Target, a phage-associated protein of the BcepMu gp16 family from Pasteurellaceae: MELTTDHKQKVLQAKKMILMQGLSIKEWEEQNGFDPRNVYALFQGRRSGQRGESLKIALKLGFYDE

Starting design, an 80-residue minibinder: SLAAEARALFAEMQAITDETDRLEEAAERAGEEDEDEGDRLFKAAERFSDRGFGSVKDRFREVRARLARELRRRRRRRGQ

Co-folded model of the target and the binder:
């Protein structure tokens, strides 16, 4: 999967949002009930967040917001 | 100030993200020749990211705690 500048910015904004809550990525995953492997795969760009749990994660992180 | 310290921590998070990206690019190139090596390097990038973010998060919490203590100290010193 190609890592675009837009994807990298979305990941940075998502990490900033998690940091602003005072949470580690693991704590955020636990709070929301997400599988850590799916969250990390989305951050890496190995998944685009188009279906299943990856879509739910991407929506929660604001990847599809304008 | 708290704002300046928060901005510095966000910059560190940005740097961790940038380095993670570099490690993932190297892992992708290695994986073109050796899939197991590529996977191992991706996992190493994950560990780097987790450690870095955890450190930034702990330091951010400390910055917020210092603000709370300073506000309490100012209340105790007011009024003479």
């Amino acid at each position: 999967m190609e890592l675009t500048t837009d994807h990298k910015q979305k990941v940075l904004q998502a990490k900033k949002m998690i940091l602003m809550q005072g949470l580690s990525i693991k704590e955020w995953e636990e709070q929301n009930g997400f599988d850590p492997r799916n969250v990390y795969a989305l951050f890496q760009g190995r998944r685009s967040g188009q279906r299943g749990e990856s879509l739910k994660i991407a929506l929660k992180l604001g990847f599809y917001d304008e | 100030s708290l704002a300046a310290e928060a901005r510095a921590l966000f910059a560190e998070m940005q740097a961790i993200t940038d380095e993670t990206d570099r490690l993932e690019e190297a892992a992708e190139r290695a994986g073109e020749e050796d899939e197991d090596e590529g996977d191992r390097l991706f996992k190493a990038a994950e560990r780097f990211s987790d450690r870095g973010f955890g450190s930034v998060k702990d330091r951010f919490r400390e910055v917020r705690a210092r603000l709370a203590r300073e506000l309490r100290r100012r209340r105790r010193r007011r009024g003479q």

Two binder helices initially lay against a site centred on the target's helical stretch from Leu12 to Met20 and the loop from Gly22 to Ser24. All structures, and all judgements of a mutation's effect on binding, came from computation rather than measurement. Each design was made from, and compared with, the best so far, termed the reference. All mutations were in the binder.

## Design 1: Q14N and V56H

Adding Q14N and V56H was predicted to make binding weaker. Gln14 had rested against target Leu12, and Val56 against target Leu19. The variant could not be placed reliably on the target, so its contacts were unknown. A shorter amide and a polar ring may have suited these leucines poorly.

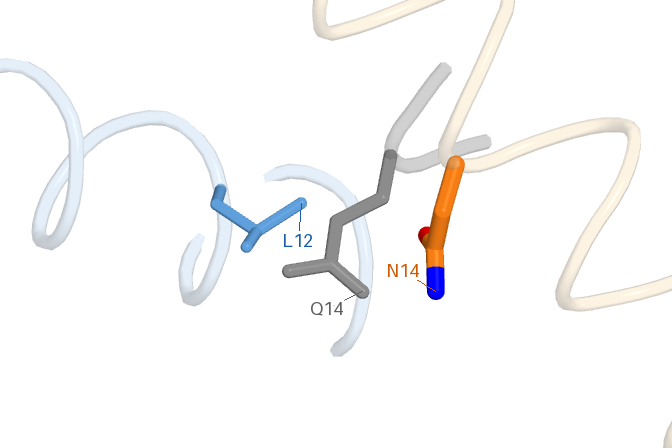
Q14N beside target Leu12, overlaid on the reference pose, with the old side chain gray, the new one orange and target residues blue. Only one of the repeated predictions is pictured each time, with dashes for its possible hydrogen bonds; the text follows the consensus of the predictions, so the two can differ.

## Design 2: F10Y and R64G

F10Y and R64G weakened predicted binding. Phe10 had covered target Lys16, Leu19 and Met20, while Arg64 only grazed target Met20, Gln21 and Gly22. No dependable pose emerged. Tyrosine may have brought a hydroxyl into a hydrophobic patch, or glycine may have loosened the second helix.

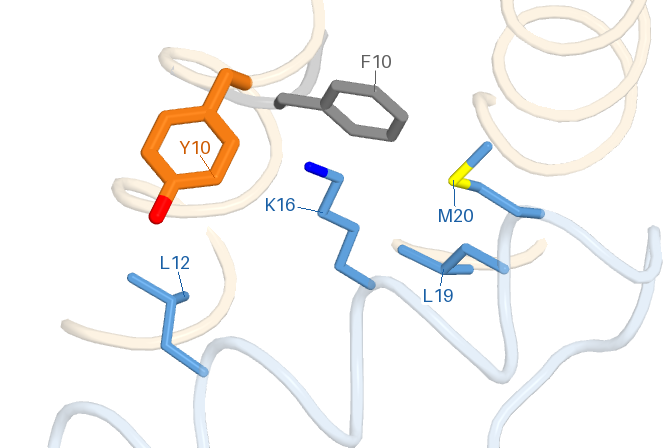
F10Y with target Leu12, Lys16, Leu19 and Met20.

## Design 3: E25D and F60M

With E25D and F60M, the binder was expected to bind less tightly, and its placement was uncertain. Glu25 had made no lasting contact, whereas Phe60 lay against target Leu19 and Met20. Exchanging that flat ring for a flexible chain was the likelier cause, although aspartate also favors helices less than glutamate does.

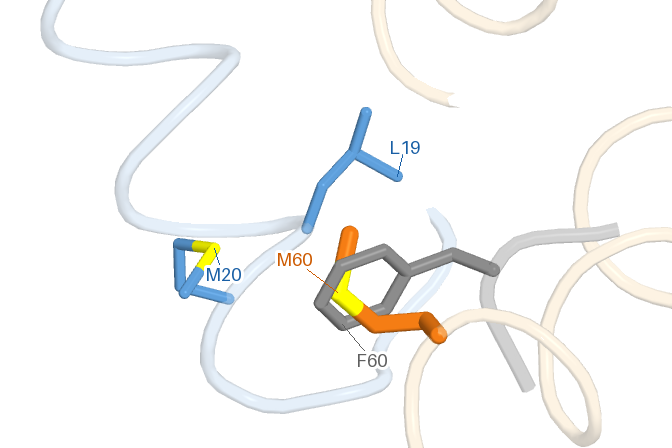
F60M with target Leu19 and Met20.

## Design 4: F53M and F60L

Modelled engagement of the target by the F53M/F60L variant waned. Phe53 had spanned target Lys15, Ile18, Leu19, Ser24 and Ile25, sharing Leu19 with the binder's Phe60. The binding mode was unresolved, perhaps because removing both rings left too little hydrophobic surface around that leucine.

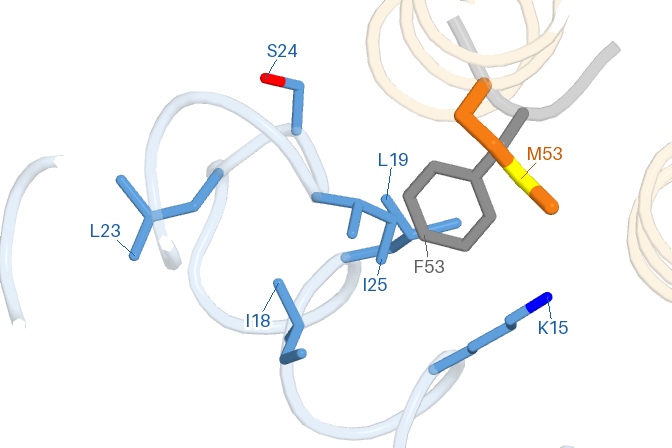
F53M with target Lys15, Ile18, Leu19, Ser24 and Ile25.

## Design 5: F60V and R61K

Adding F60V and R61K was expected to loosen binding, and gave no credible pose. Arg61 had hydrogen-bonded to the backbone of target Gly22 and formed a salt bridge with target Glu27. Lysine kept the charge but offered fewer hydrogen-bonding options, and valine probably lacked Phe60's reach toward target Leu19 and Met20.

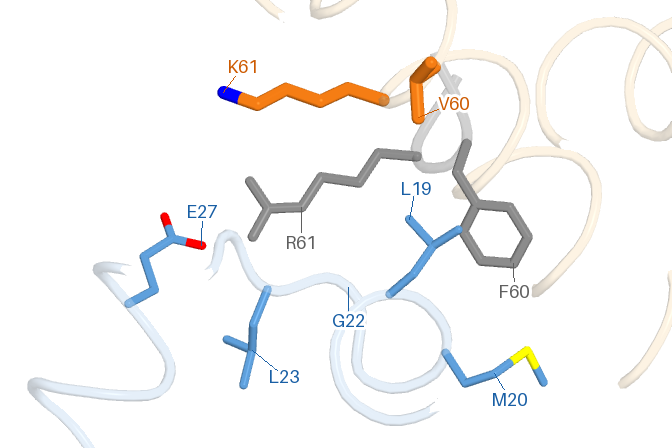
R61K and F60V overlaid on the reference pose, near target Leu19, Met20, Gly22 and Glu27.

## Design 6: M13Q and E25Y

M13Q and E25Y reduced computed binding and left the arrangement of the complex in doubt. Met13 had nestled among target Leu12, Lys15 and Lys16, while Glu25 had no steady partner. A polar amide may have matched the leucine and the lysines' hydrocarbon stems less well than methionine.

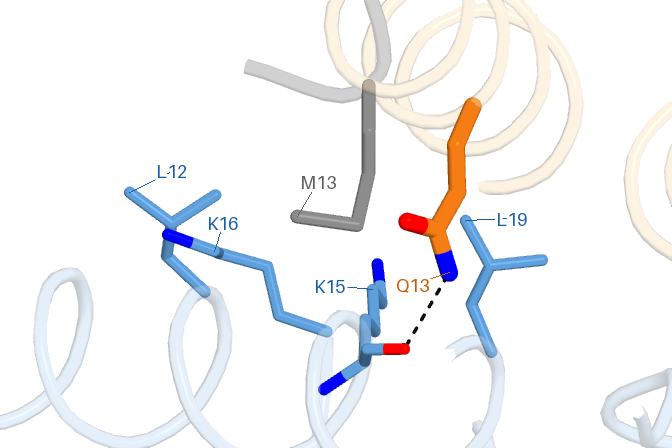
M13Q with target Leu12, Lys15, Lys16 and Leu19.

## Design 7: E46V and S49H

With E46V and S49H, the binder was expected to bind more tightly. On the second helix, Glu46 had only brushed target Tyr40 and Gln44, and Ser49 target Lys15 and Tyr40. Val46 now sat against that tyrosine, while His49 both leaned on and hydrogen-bonded to target Lys15 and Tyr40. A nonpolar side chain and a larger, polar ring apparently filled out a loose edge of the interface. This design became the reference.

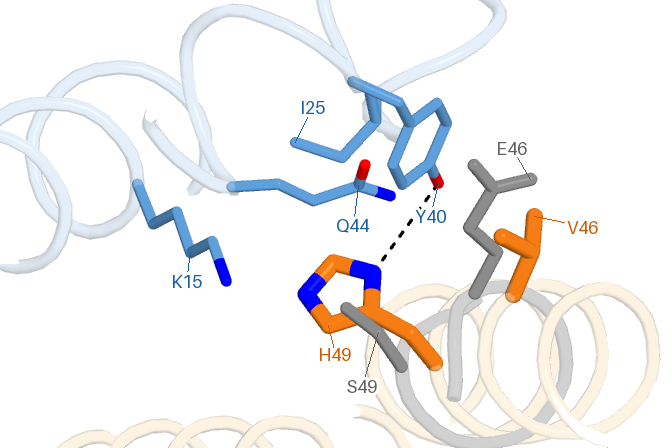
S49H and E46V with target Lys15, Ile25, Tyr40 and Gln44.

## Design 8: T17E and R61L

Predicted engagement by the T17E/R61L variant fell sharply, with no trustworthy pose. Thr17 had hydrogen-bonded to target Lys15, and Arg61 to the backbone of target Gly22. Leucine's side chain could not supply the latter bond, and glutamate, despite its complementary charge, may have been too long beside the lysine.

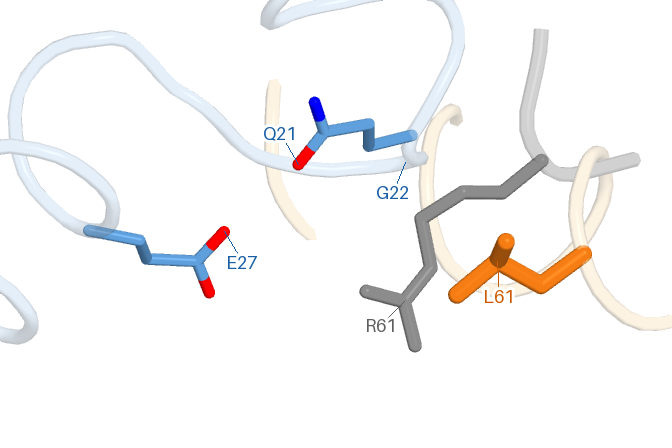
R61L with target Gln21, Gly22 and Glu27.

## Design 9: Q14L and F42W

Adding Q14L and F42W was predicted to make binding much weaker. Gln14 had touched target Leu12, and Phe42 target Gln44. The variant found no convincing position. Leucine seemed a reasonable neighbor for another leucine, so the bulkier tryptophan was the more plausible cause.

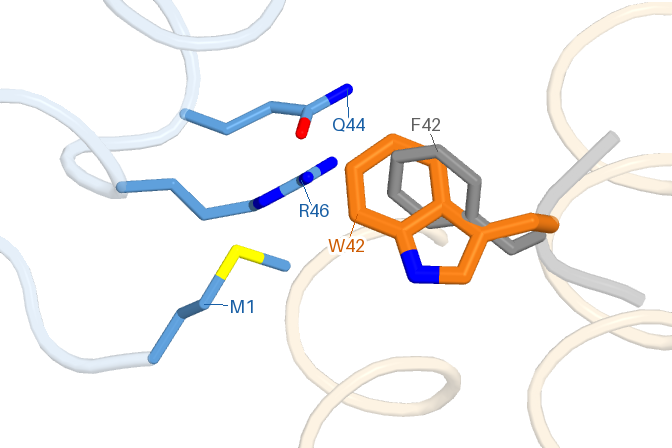
F42W overlaid on the reference pose, near target Met1, Gln44 and Arg46.

## Design 10: F10L and F60I

F10L and F60I greatly weakened modelled binding, and the pose became uncertain. Both phenylalanines had lain over target Leu19 and Met20, one from each helix. Since the replacements were also hydrophobic, the result suggested that this patch required the size or flatness of at least one ring.

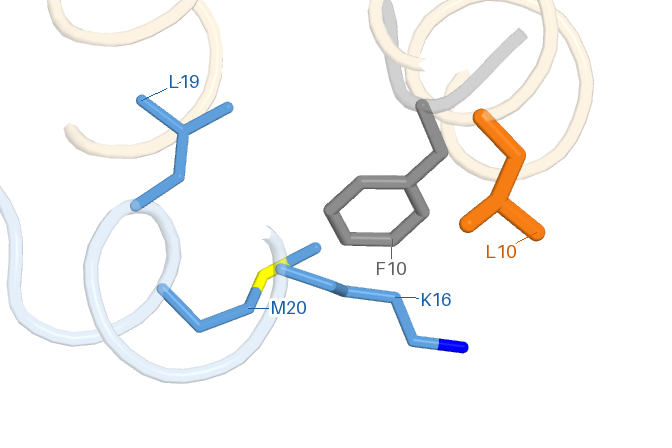
F10L with target Lys16, Leu19 and Met20.

## Design 11: E28M and F53W

With E28M and F53W, the binder was expected to bind far less tightly and could not be positioned with confidence. Glu28 had lacked a stable target contact. Phe53 had been surrounded by target Lys15, Ile18, Leu19, Ser24 and Ile25, which may have left too little room for an indole.

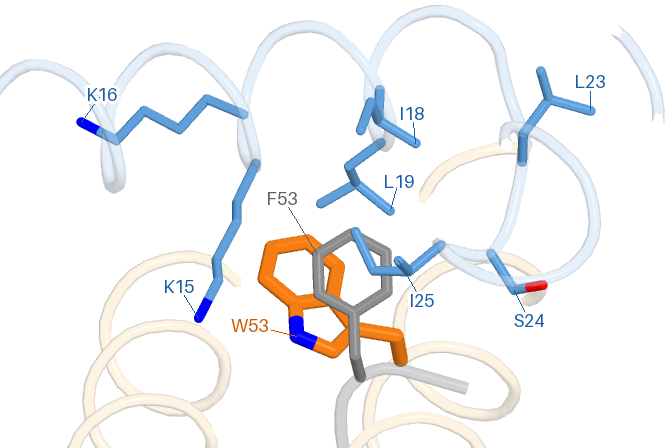
F53W with target Lys15, Ile18, Leu19, Ser24 and Ile25.

## Design 12: F10I and F53E

Computed engagement by the F10I/F53E variant dropped steeply, leaving no reliable structure of the complex. Isoleucine replaced the ring that had covered target Leu19 and Met20. Glutamate put a charge where Phe53 had met target Ile18, Leu19 and Ile25, probably a costly place to bury one.

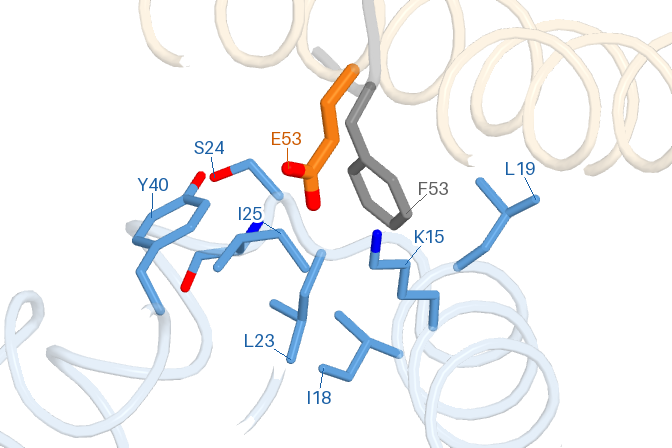
F53E overlaid on the reference pose, near target Lys15, Ile18, Leu19 and Ile25.

## Design 13: T17S and F53M

Adding T17S and F53M was predicted to tighten binding. Ser17 preserved threonine's hydrogen bond to target Lys15. Met53 retained only target Ile25 from phenylalanine's broad footprint, but the binder's His49 now reached Ile25 too. These contacts did not readily explain the gain. F53M had fared worse in design 4, where Phe60 was also replaced and His49 was absent, so its effect may have depended on context. Both mutations entered the reference.

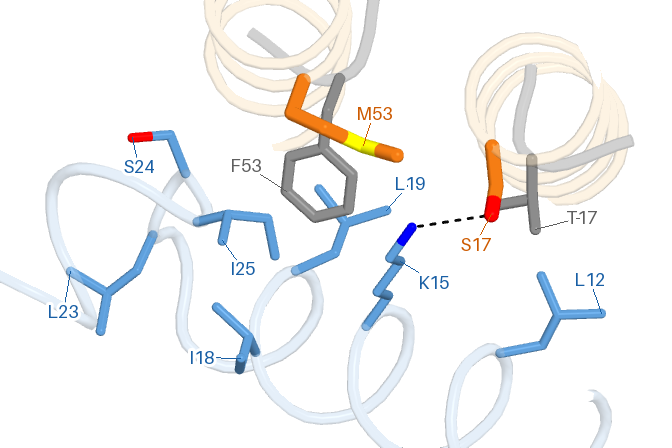
F53M and T17S with target Lys15, Ile18, Leu19, Ser24 and Ile25.

## Design 14: Q14L and F42W

Q14L and F42W, applied to the updated reference, severely weakened predicted binding. Gln14 and Phe42 had still been touching target Leu12 and Gln44, respectively, and again no firm pose resulted. Ser17 and Met53 evidently did not make the pair acceptable.

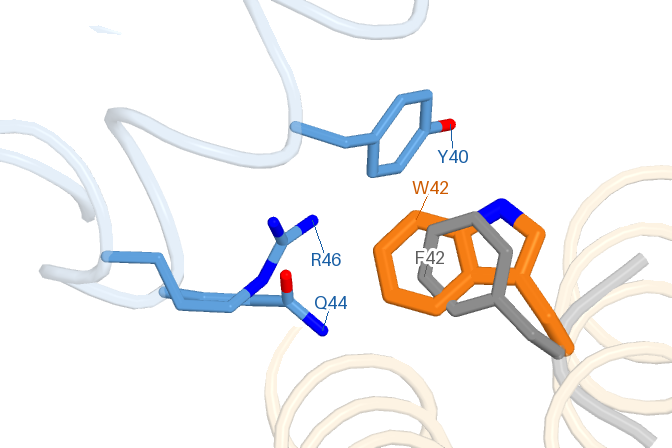
F42W overlaid on the reference pose, near target Tyr40, Gln44 and Arg46.

## Design 15: S17T and F42W

With S17T and F42W, the binder was expected to bind much less tightly, and its placement was unresolved. Threonine had already proved able to make Ser17's hydrogen bond to target Lys15. Suspicion therefore fell on the larger ring beside target Gln44, common to designs 9, 14 and 15, although it was never tested alone.

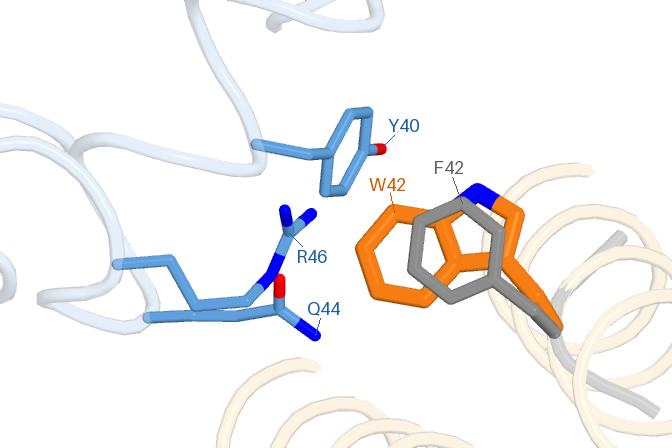
F42W superimposed on the reference pose, with target Tyr40, Gln44 and Arg46.

## Design 16: Q14L and E28Y

Predicted engagement by the Q14L/E28Y variant intensified markedly, and the binder shifted on the target. Whereas Gln14 had met target Leu12, Leu14 lay against target Lys16 and Leu19. Tyr28 rested on target Arg46, where glutamate had had no steady partner. Leucine plausibly extended the hydrophobic cover, and aromatic rings pair well with arginine, but neither contribution was isolated.

In the new pose, binder Ser17 drew against target Lys15, binder Asp18 formed a salt bridge with that lysine, and binder Thr20 met target Tyr40. Binder Met13 left target Lys16, and binder Glu24 left target Gln44. This design became the reference, further implicating F42W in the earlier Q14L results.

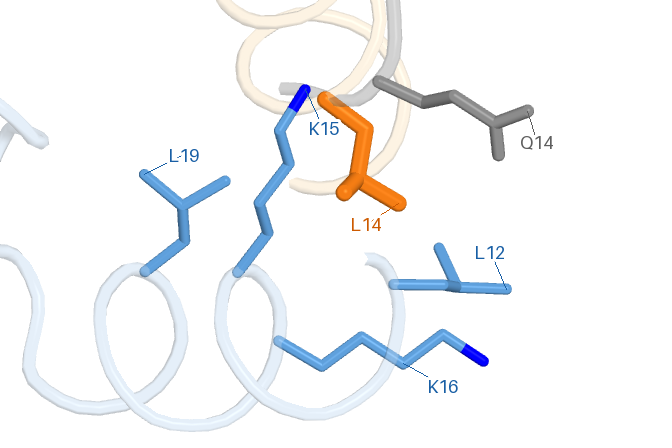
Q14L with target Leu12, Lys15, Lys16 and Leu19, with the earlier binder overlaid on the new pose.

## Design 17: S17G and E25V

Adding S17G and E25V was expected to make binding far weaker, and yielded no dependable pose. Ser17 had hydrogen-bonded to target Lys15, and Glu25, once unpartnered, formed a salt bridge with target Arg46 in the reference. Neither new side chain could maintain these interactions, and glycine may also have destabilized the first helix.

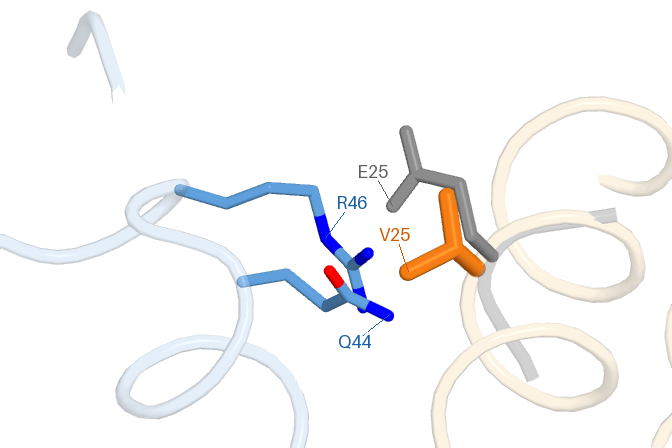
E25V overlaid on the reference pose, near target Gln44 and Arg46.

## Design 18: F42I and K57I

F42I and K57I sharply reduced modelled binding, leaving the pose uncertain. Phe42 had by now settled against target Pro36, Arg37 and Tyr40, while Lys57 lay along target Ser24 and formed a salt bridge with target Glu27. Isoleucine offered neither the aromatic face nor the charge, and either loss could have mattered.

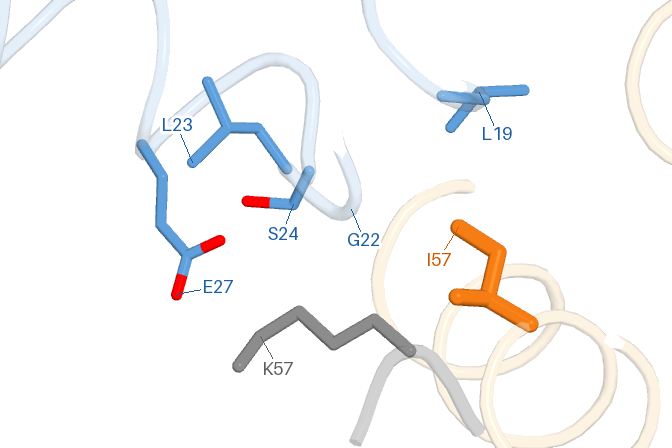
K57I with target Leu19, Gly22, Leu23, Ser24 and Glu27.

## Design 19: D18E and Y28W

With D18E and Y28W, the binder was expected to bind far less tightly. Glu18 lost aspartate's salt bridge to target Lys15. Trp28 kept tyrosine's contact with target Arg46 and also reached target Tyr40 and Ala41.

Elsewhere, binder Glu24 paired with target Lys26 and binder Glu25 hydrogen-bonded to target Tyr40. However, binder Ser17 no longer nestled against target Lys15, Thr20 left target Tyr40, and Asp21 lost a backbone hydrogen bond with target Gln44. Binder Arg29 also approached the like-charged target Arg46. The larger side chains may have disturbed the fit of the first helix.

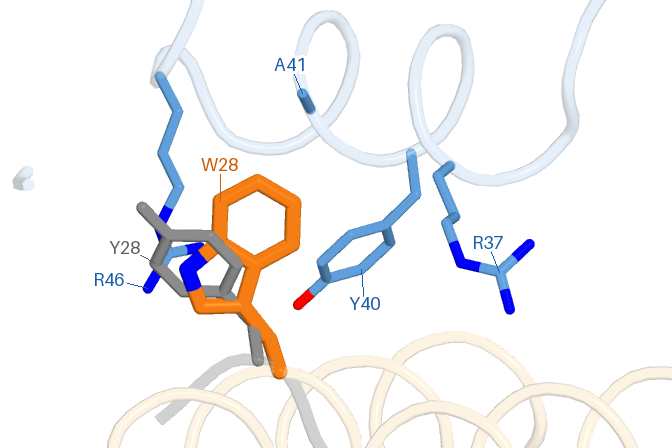
Y28W with target Arg37, Tyr40, Ala41 and Arg46.

## The final design and the target's preferences

Design 16 was the best overall, with a confidently modelled interface and far stronger predicted binding than the starting design. It carried Q14L, T17S, E28Y, E46V, S49H and F53M.

Final sequence: SLAAEARALFAEMLAISDETDRLEEAAYRAGEEDEDEGDRLFKAAVRFHDRGMGSVKDRFREVRARLARELRRRRRRRGQ

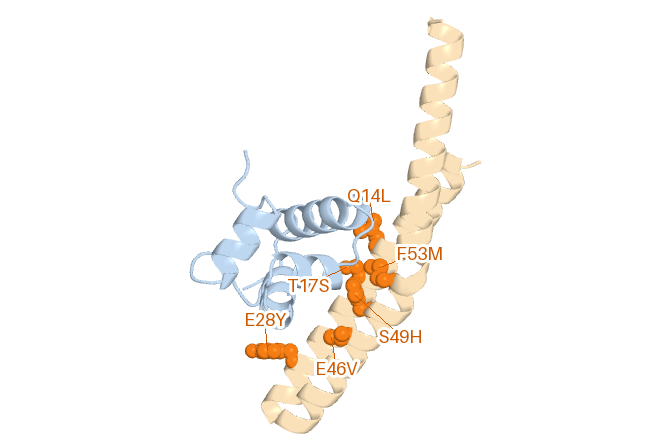
The final complex, with the target pale blue, the binder pale orange and side chains that differ from the start as orange spheres.

The predictions favored hydrophobic cover over target Leu19 and Met20, supplied by the binder's Phe10, Met13, Leu14, Met53 and Phe60. Around target Lys15, they favored a small hydroxyl side chain at binder position 17 and the short acids Asp18 and Asp21. Target Arg46 was met by the binder's Tyr28, Glu24 and Glu25.

On the binder's second helix, Phe42 covered target Pro36, Arg37 and Tyr40. Val46 and His49 had moved to target Lys26, with histidine hydrogen-bonding to the backbone there and at target Ile25. Long, basic side chains completed the interface, with Lys57 pairing with target Glu27, and Arg61 and Arg64 bonding to the backbone of target Gly22 and Met20, respectively.

Because mutations came in pairs, individual preferences remained inferences. The predictions argued against replacing binder Phe10, Phe42 or Phe60, placing tryptophan at 28 or 53, burying a charge at 53, lengthening Asp18, or removing the polar groups at 17, 25, 57 and 61.